The binder covers a mostly helical face of the DUF7674 domain-containing protein from Mucilaginibacter auburnensis, where aromatic and aliphatic side chains lie beside a short polar loop. The binder is a nanobody, numbered sequentially along its chain rather than by an antibody scheme. All structures and binding outcomes here are computed predictions, not measurements.

Target sequence: MVPEYNYESNAFKDDGIYLFMNDFASTLAESIKQDPNSHFVSNSFNYINTIGERSDPDVINLINVGIIEILYTEQSLSRAFIAMRLSEKLSVLFHAWSEHYR

Starting nanobody: QVQLVESGGGLVQAGGSLRLSCAASRSIPIIFYMGWYRQAPGKQRELVADITIFGSTKYADSVKGRFTIARDNAKNTAYLQMNSLKPEDTAVYYCNAFALDGPLEELWGQGTQVTVSS

Structure prediction before any mutation:
Amino acid sequence: MVPEYNYESNAFKDDGIYLFMNDFASTLAESIKQDPNSHFVSNSFNYINTIGERSDPDVINLINVGIIEILYTEQSLSRAFIAMRLSEKLSVLFHAWSEHYR
Amino acid sequence: QVQLVESGGGLVQAGGSLRLSCAASRSIPIIFYMGWYRQAPGKQRELVADITIFGSTKYADSVKGRFTIARDNAKNTAYLQMNSLKPEDTAVYYCNAFALDGPLEELWGQGTQVTVSS
């Protein structure tokens, strides 16, 4: 039996996990504005995509809510730019946010 | 910068057991994924087992039923219990992690040798 973890487990009861993820997402958004071709930007997308390919749906949902949603709602960035750098799988999740945001 | 430190490798007779450990050098808020890869001489590095932050696991077919991965999130440590070892398990075993502590980073250990004698 695989034990169920959730955001309220010992590892994830702290609201700080979302704060760290949101801070990372905001930093990535700012870095894209400053230099979209920087190593930090390309590495960040590579790592996000790799986590999405290697992880179960619960980890993917954590990435979706903690990072992908933030990138979708960043008014100063092109959604086409973001979607083009996400894996096919994560790009589907990114575009699904259109049902919640204009 | 976070370091991954591996331990527990060595020489063991076929049929024996070893337990590998991989510890992050300090506490990290989020480690999404920890895994063990291995590379034998002349072969490509291959996944042995991994475990996500929520405890979901994946195993290479060649080790299913013999190896068990676990993690202790409080210690930022992953363990690989290797039972019923075969000479074919001989390789350098590498720990891998995807972590968020400020930047998002992929981390690798230096590797630990496992040698299984017949």

Every edit is to the binder, and each round is compared with the parent sequence, the best design up to that point.

## Round 1

In CDR3, Leu104 lies against the target's Phe24, Tyr47, Ile48 and Ile51, and Glu106 against its Tyr47. Does Leu104Tyr + Glu106Phe reduce predicted binding?

Yes, sharply. The model finds no reliable pose, so new contacts cannot be read. Two added rings may crowd the surface around the target's Tyr47.

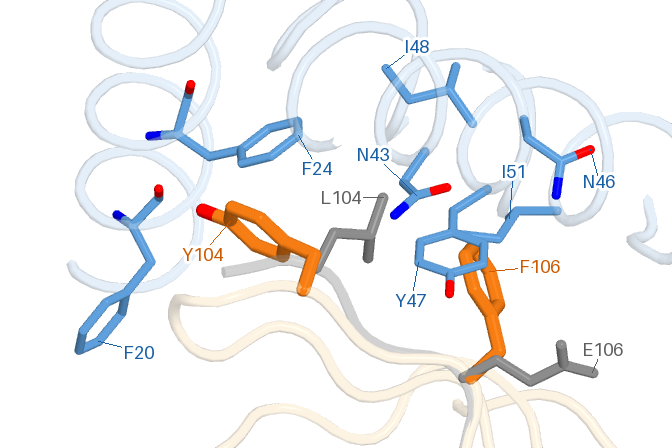
Leu104Tyr + Glu106Phe near target Phe24, Tyr47, Ile48 and Ile51, with old side chains gray, new ones orange and target residues blue. Here and below, any dashes link polar atoms that lie close in one sampled model; the discussion ignores those that don't recur across predictions.

## Round 2

Pro29 in CDR1 rests on the target's Phe20, while Ser56 in CDR2 hydrogen-bonds to the target's Asp56. Pro29Ile + Ser56Gly: keep or toss?

Toss; predicted binding worsens, and the pose becomes uncertain. Losing proline and gaining glycine could loosen both loops, and glycine has no hydroxyl to offer.

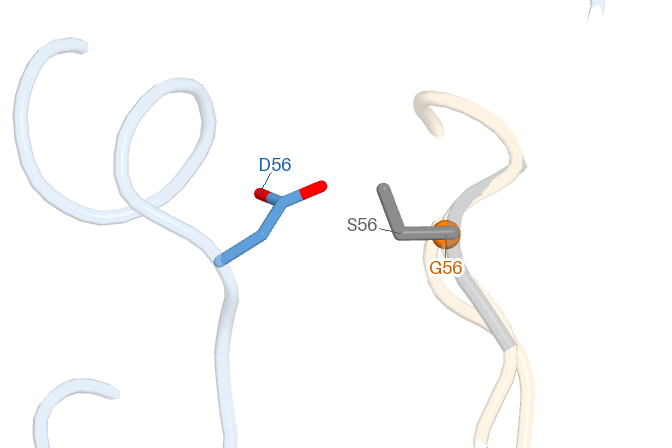
Ser56Gly beside the target's Asp56.

## Round 3

CDR3's Phe98 touches the target's Tyr47, Thr50, Ile51 and Arg54, and Leu104 still occupies its hydrophobic patch. Should Phe98Glu + Leu104Ile go forward in affinity maturation?

Yes; it is predicted to boost binding and becomes the parent sequence. Glu98 stays against the target's Ile51 and forms a salt bridge with Arg54, while Ile104 retains only Phe24 and Tyr47. Elsewhere, the binder's Phe32 gains the target's Val59. The charge pairing plausibly outweighs the lost packing, though neither edit is tested alone.

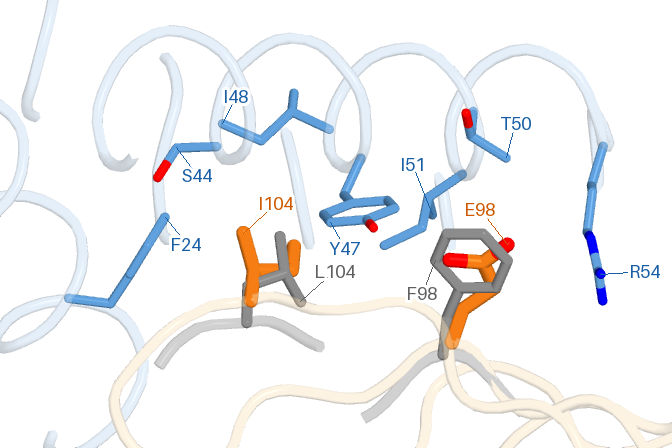
Phe98Glu + Leu104Ile among target Phe24, Tyr47, Ile51 and Arg54.

## Round 4

Pro29 sits on the target's Phe20, and CDR2's Asp50 makes a salt bridge with the target's Arg54. How would Pro29Val + Asp50Phe change engagement with the target?

It greatly weakens predicted engagement, leaving no trustworthy pose. Phenylalanine cannot balance the arginine's charge, and losing the proline may add to the cost.

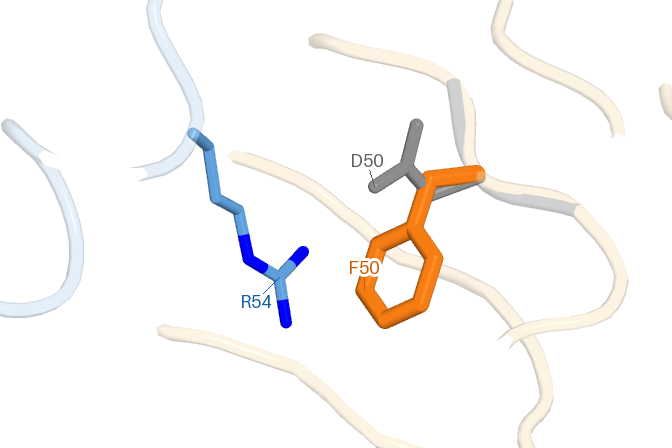
Asp50Phe beside the target's Arg54.

## Round 5

The binder's Phe54, in CDR2, lies across the target's Asp58, Val59 and Leu62, while Gly102 in CDR3 grazes its Phe24. Is Phe54Pro + Gly102Arg expected to increase affinity?

No; a large decrease is expected, and the binder cannot be placed with confidence. Proline probably covers less of the helix than the aromatic ring does, and arginine brings charge toward a nonpolar surface.

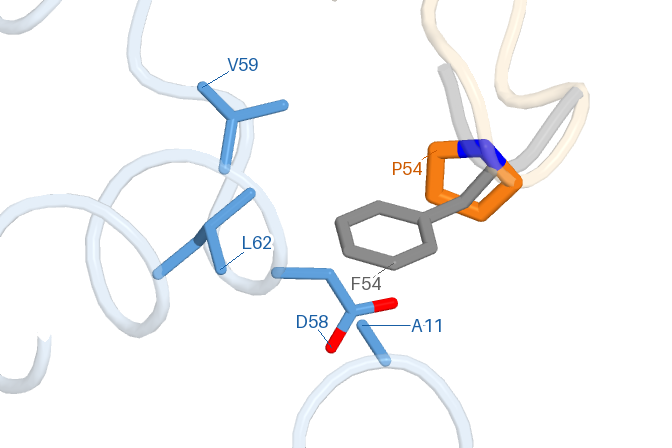
Phe54Pro near target Asp58, Val59 and Leu62.

## Round 6

The binder's Phe54 has those same partners, and Glu106 leans on the target's Tyr47. Would Phe54Lys + Glu106Leu bind any differently from the parent sequence?

Yes, far more weakly in the model, with no dependable pose. Lysine might pair with the target's Asp58, but it is likely a poor substitute for a ring against Val59 and Leu62.

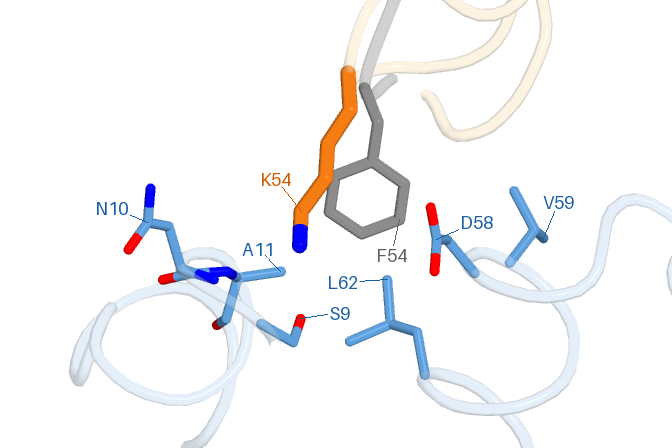
Phe54Lys near target Asp58, Val59 and Leu62.

## Round 7

Asp50 pairs with the target's Arg54, and Ile104 contacts its Phe24 and Tyr47. Does Asp50Gly + Ile104Gln reduce predicted binding?

Yes, severely, and no convincing pose emerges. Either edit could be responsible: one removes a salt bridge partner, and the other puts a polar amide into a hydrophobic site.

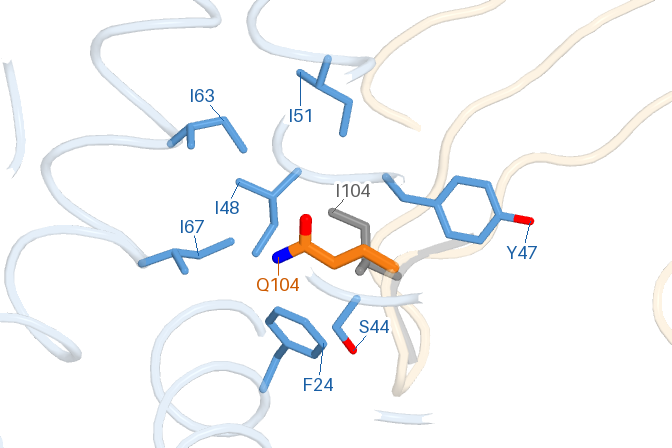
Ile104Gln among target Phe24, Tyr47, Ile48 and Ile51.

## Round 8

In CDR1, Pro29 meets the target's Phe20, and Tyr33 lies against its Arg54 and Val59. Pro29Phe + Tyr33Arg: keep or toss?

Toss; computed binding is much worse and the pose is unresolved. An arginine so near the target's Arg54 may be repelled, though this variant also gives up the proline.

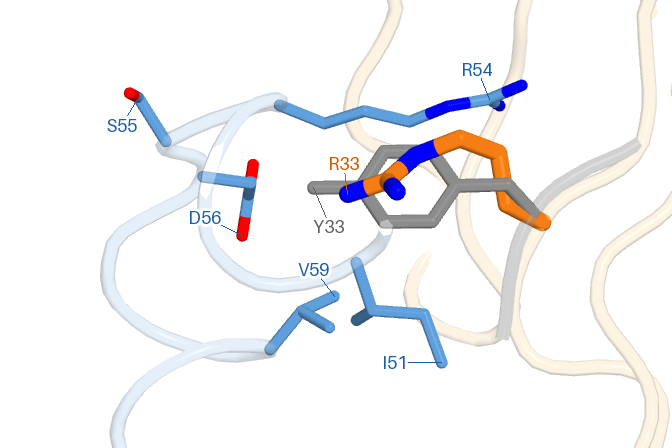
Pro29Phe + Tyr33Arg at the Tyr33Arg site, near target Arg54, Asp56 and Val59.

## Round 9

The binder's Phe54 covers the target's Asp58, Val59 and Leu62, and Gly102 just brushes its Phe24. Should Phe54Met + Gly102Tyr go forward in affinity maturation?

No; it is predicted to undermine binding. The pose shifts, with Met54 keeping only the target's Asp58 and Tyr102 reaching Phe24 and Phe40. The binder's CDR1 gains contacts, but its Leu100 loses the target's Met21 and its Glu106 loses Tyr47. The new contacts apparently fail to repay the lost packing.

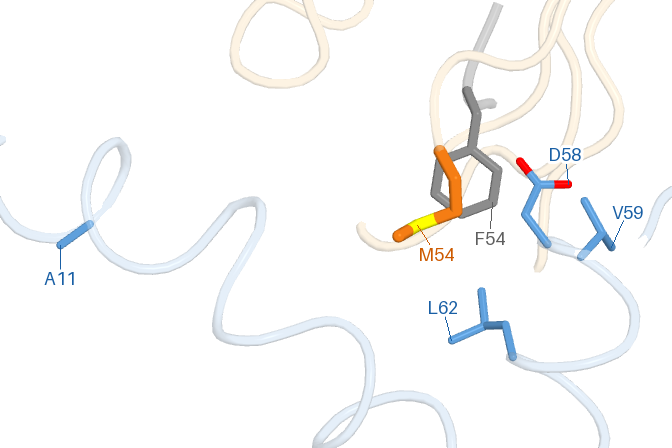
Phe54Met near target Asp58, Val59 and Leu62.

## Round 10

In CDR3, Asn96 only skims the target's Arg54, while Glu98 bridges to it and touches Ile51. How would Asn96Asp + Glu98Gln change engagement?

Predicted engagement falls steeply, with no reliable pose. Net charge is unchanged, which suggests that the acid's placement matters: position 96 may not substitute for position 98.

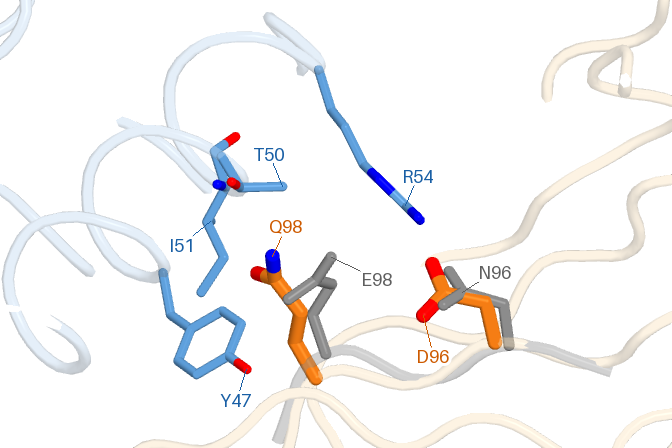
Asn96Asp + Glu98Gln near target Tyr47, Ile51 and Arg54.

## Round 11

Tyr33 contacts the target's Arg54 and Val59, and Ile104 its Phe24 and Tyr47. Is Tyr33Met + Ile104Val expected to increase affinity?

No; a large drop is expected, and the model settles on no clear pose. Hydrophobic character alone seems insufficient, perhaps because methionine lacks tyrosine's flat ring and hydroxyl, or because valine is too short.

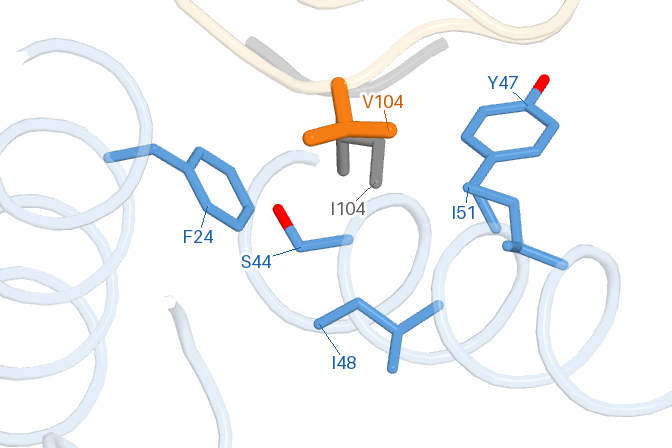
Ile104Val near target Phe24, Tyr47 and Ile51.

## Round 12

The binder's Ser56 hydrogen-bonds to the target's Asp56, and Ile104 rests on Phe24 and Tyr47. Would Ser56Met + Ile104Phe bind any differently from the parent sequence?

Yes, more weakly by prediction. Phe104 adds the target's Ile48, Ile51 and Ile67, while Met56 trades the hydrogen bond for packing on Asp58. Other hydrogen bonds appear, but the binder's Phe54 loses the target's Val59, Glu98 loses Ile51 and Glu106 loses Tyr47. Filling one site more fully may come at the expense of the fit elsewhere.

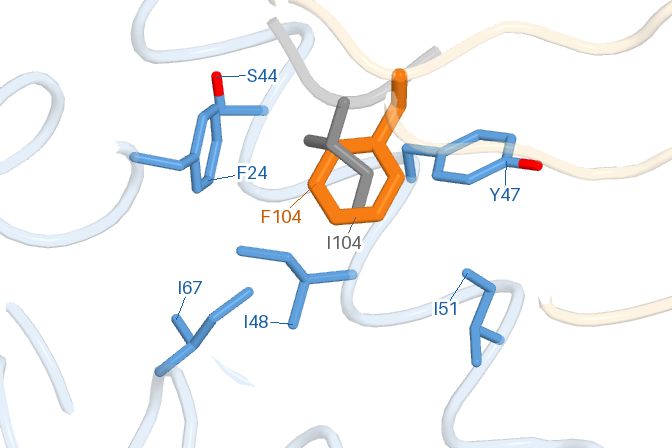
Ile104Phe among target Phe24, Tyr47, Ile48, Ile51 and Ile67.

## Round 13

CDR1's Ile30 touches the target's Ile17 and Met21, and CDR2's Thr52 touches its Asp56 and Val59. Does Ile30Val + Thr52Ser reduce predicted binding?

No, it increases it, and this becomes the parent sequence. Val30 keeps only the target's Ile17, and Ser52 just grazes Val59. The contacts do not explain the gain.

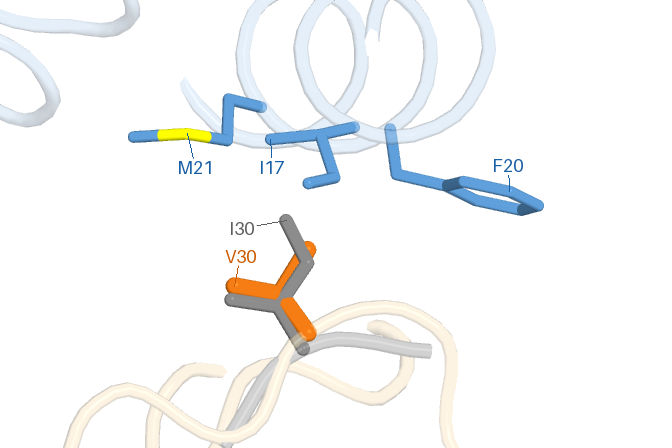
Ile30Val near target Ile17, Phe20 and Met21.

## Round 14

The binder's Phe54 still spans the target's Asp58, Val59 and Leu62, and Ile104 still meets Phe24 and Tyr47. Phe54His + Ile104Lys: keep or toss?

Toss; modelled binding is far worse, with no credible pose. Both edits make a hydrophobic contact more polar, and burying lysine's charge would probably be especially costly.

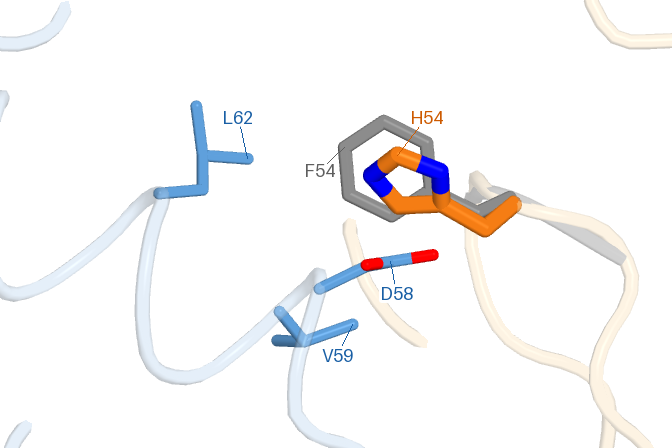
Phe54His near target Asp58, Val59 and Leu62.

## Round 15

In CDR2, Ser52 lightly touches the target's Val59, and Ser56 the target's Asp56. Should Ser52Pro + Ser56Tyr go forward in affinity maturation?

No; it is predicted to undermine binding badly, and the pose is uncertain. Light contact need not mean room to spare: proline may distort CDR2, and tyrosine may crowd the target's loop.

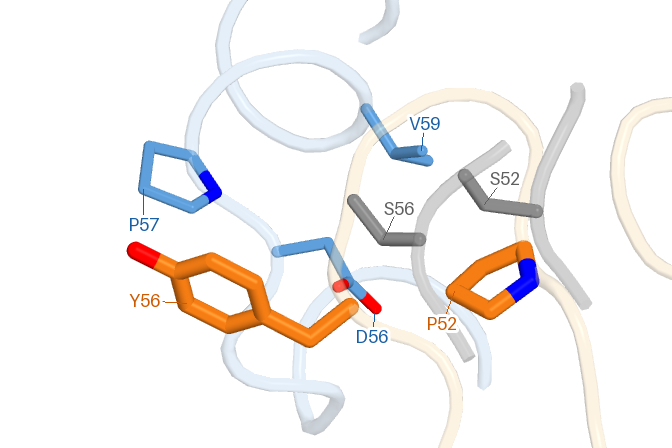
Ser52Pro + Ser56Tyr near target Asp56, Pro57 and Val59.

## Round 16

The binder's Lys58, in CDR2, has no consistent target contact, while Glu98 touches the target's Ile51 and pairs with Arg54. How would Lys58Asn + Glu98Asp change engagement?

It strengthens predicted engagement and is carried forward. Asp98 keeps the same partners, and Asn58 also makes no lasting contact, so the contacts leave the gain unexplained. A shorter acid may hold the salt bridge with less flexibility, or removing a positive charge may help.

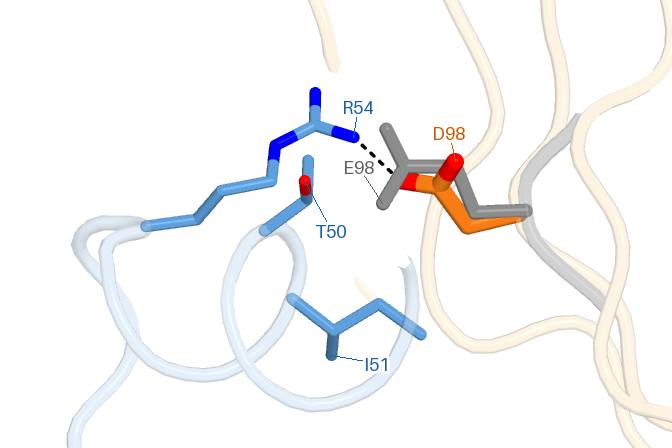
Glu98Asp near target Thr50, Ile51 and Arg54.

## What the target wants

The best design is that of round 16, carrying Ile30Val + Thr52Ser + Lys58Asn + Phe98Asp + Leu104Ile. It has a confidently modelled interface and is predicted to bind far better than the start.

Final nanobody: QVQLVESGGGLVQAGGSLRLSCAASRSIPVIFYMGWYRQAPGKQRELVADISIFGSTNYADSVKGRFTIARDNAKNTAYLQMNSLKPEDTAVYYCNADALDGPIEELWGQGTQVTVSS

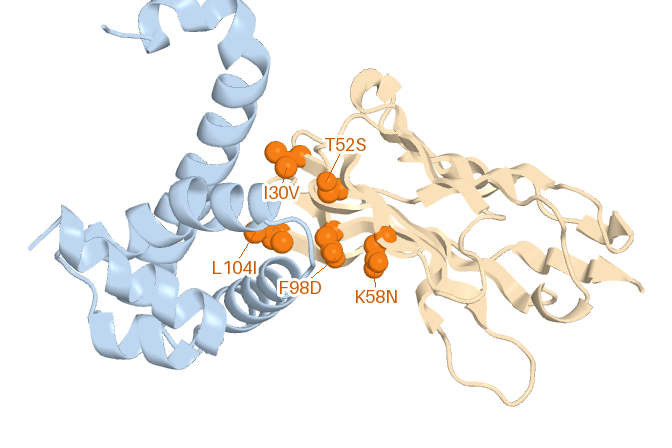
The whole final complex, with the target pale blue, the binder pale orange and side chains that differ from the start as orange spheres.

Because edits always come in pairs, preferences at single positions are inferences. The predictions favor acids at binder positions 50 and 98, both paired with the target's Arg54, with Tyr33 lying alongside that arginine. They favor small hydroxyl side chains at binder positions 52 and 56, next to the target's Asp56, to which Ser52 hydrogen-bonds in the final model.

On the nonpolar surface, they favor the binder's Phe54 over the target's Val59 and Leu62, a medium aliphatic residue such as Ile104 against Phe24 and Tyr47, and Pro29 and Val30 against Phe20 and Ile17, respectively. The binder's Phe32 and Leu100, never edited, also carry the interface: Phe32 on the target's Met21, Ile51, Val59, Leu62 and Ile63, and Leu100 on its Phe20, Met21 and Phe24.

The predictions argue against losing either acid, placing positive charge near the target's Arg54, or replacing the binder's Pro29, Tyr33 or Phe54. They also disfavor polar or aromatic residues at binder position 104, bulk at 56 or 102, and hydrophobic replacements for Glu106.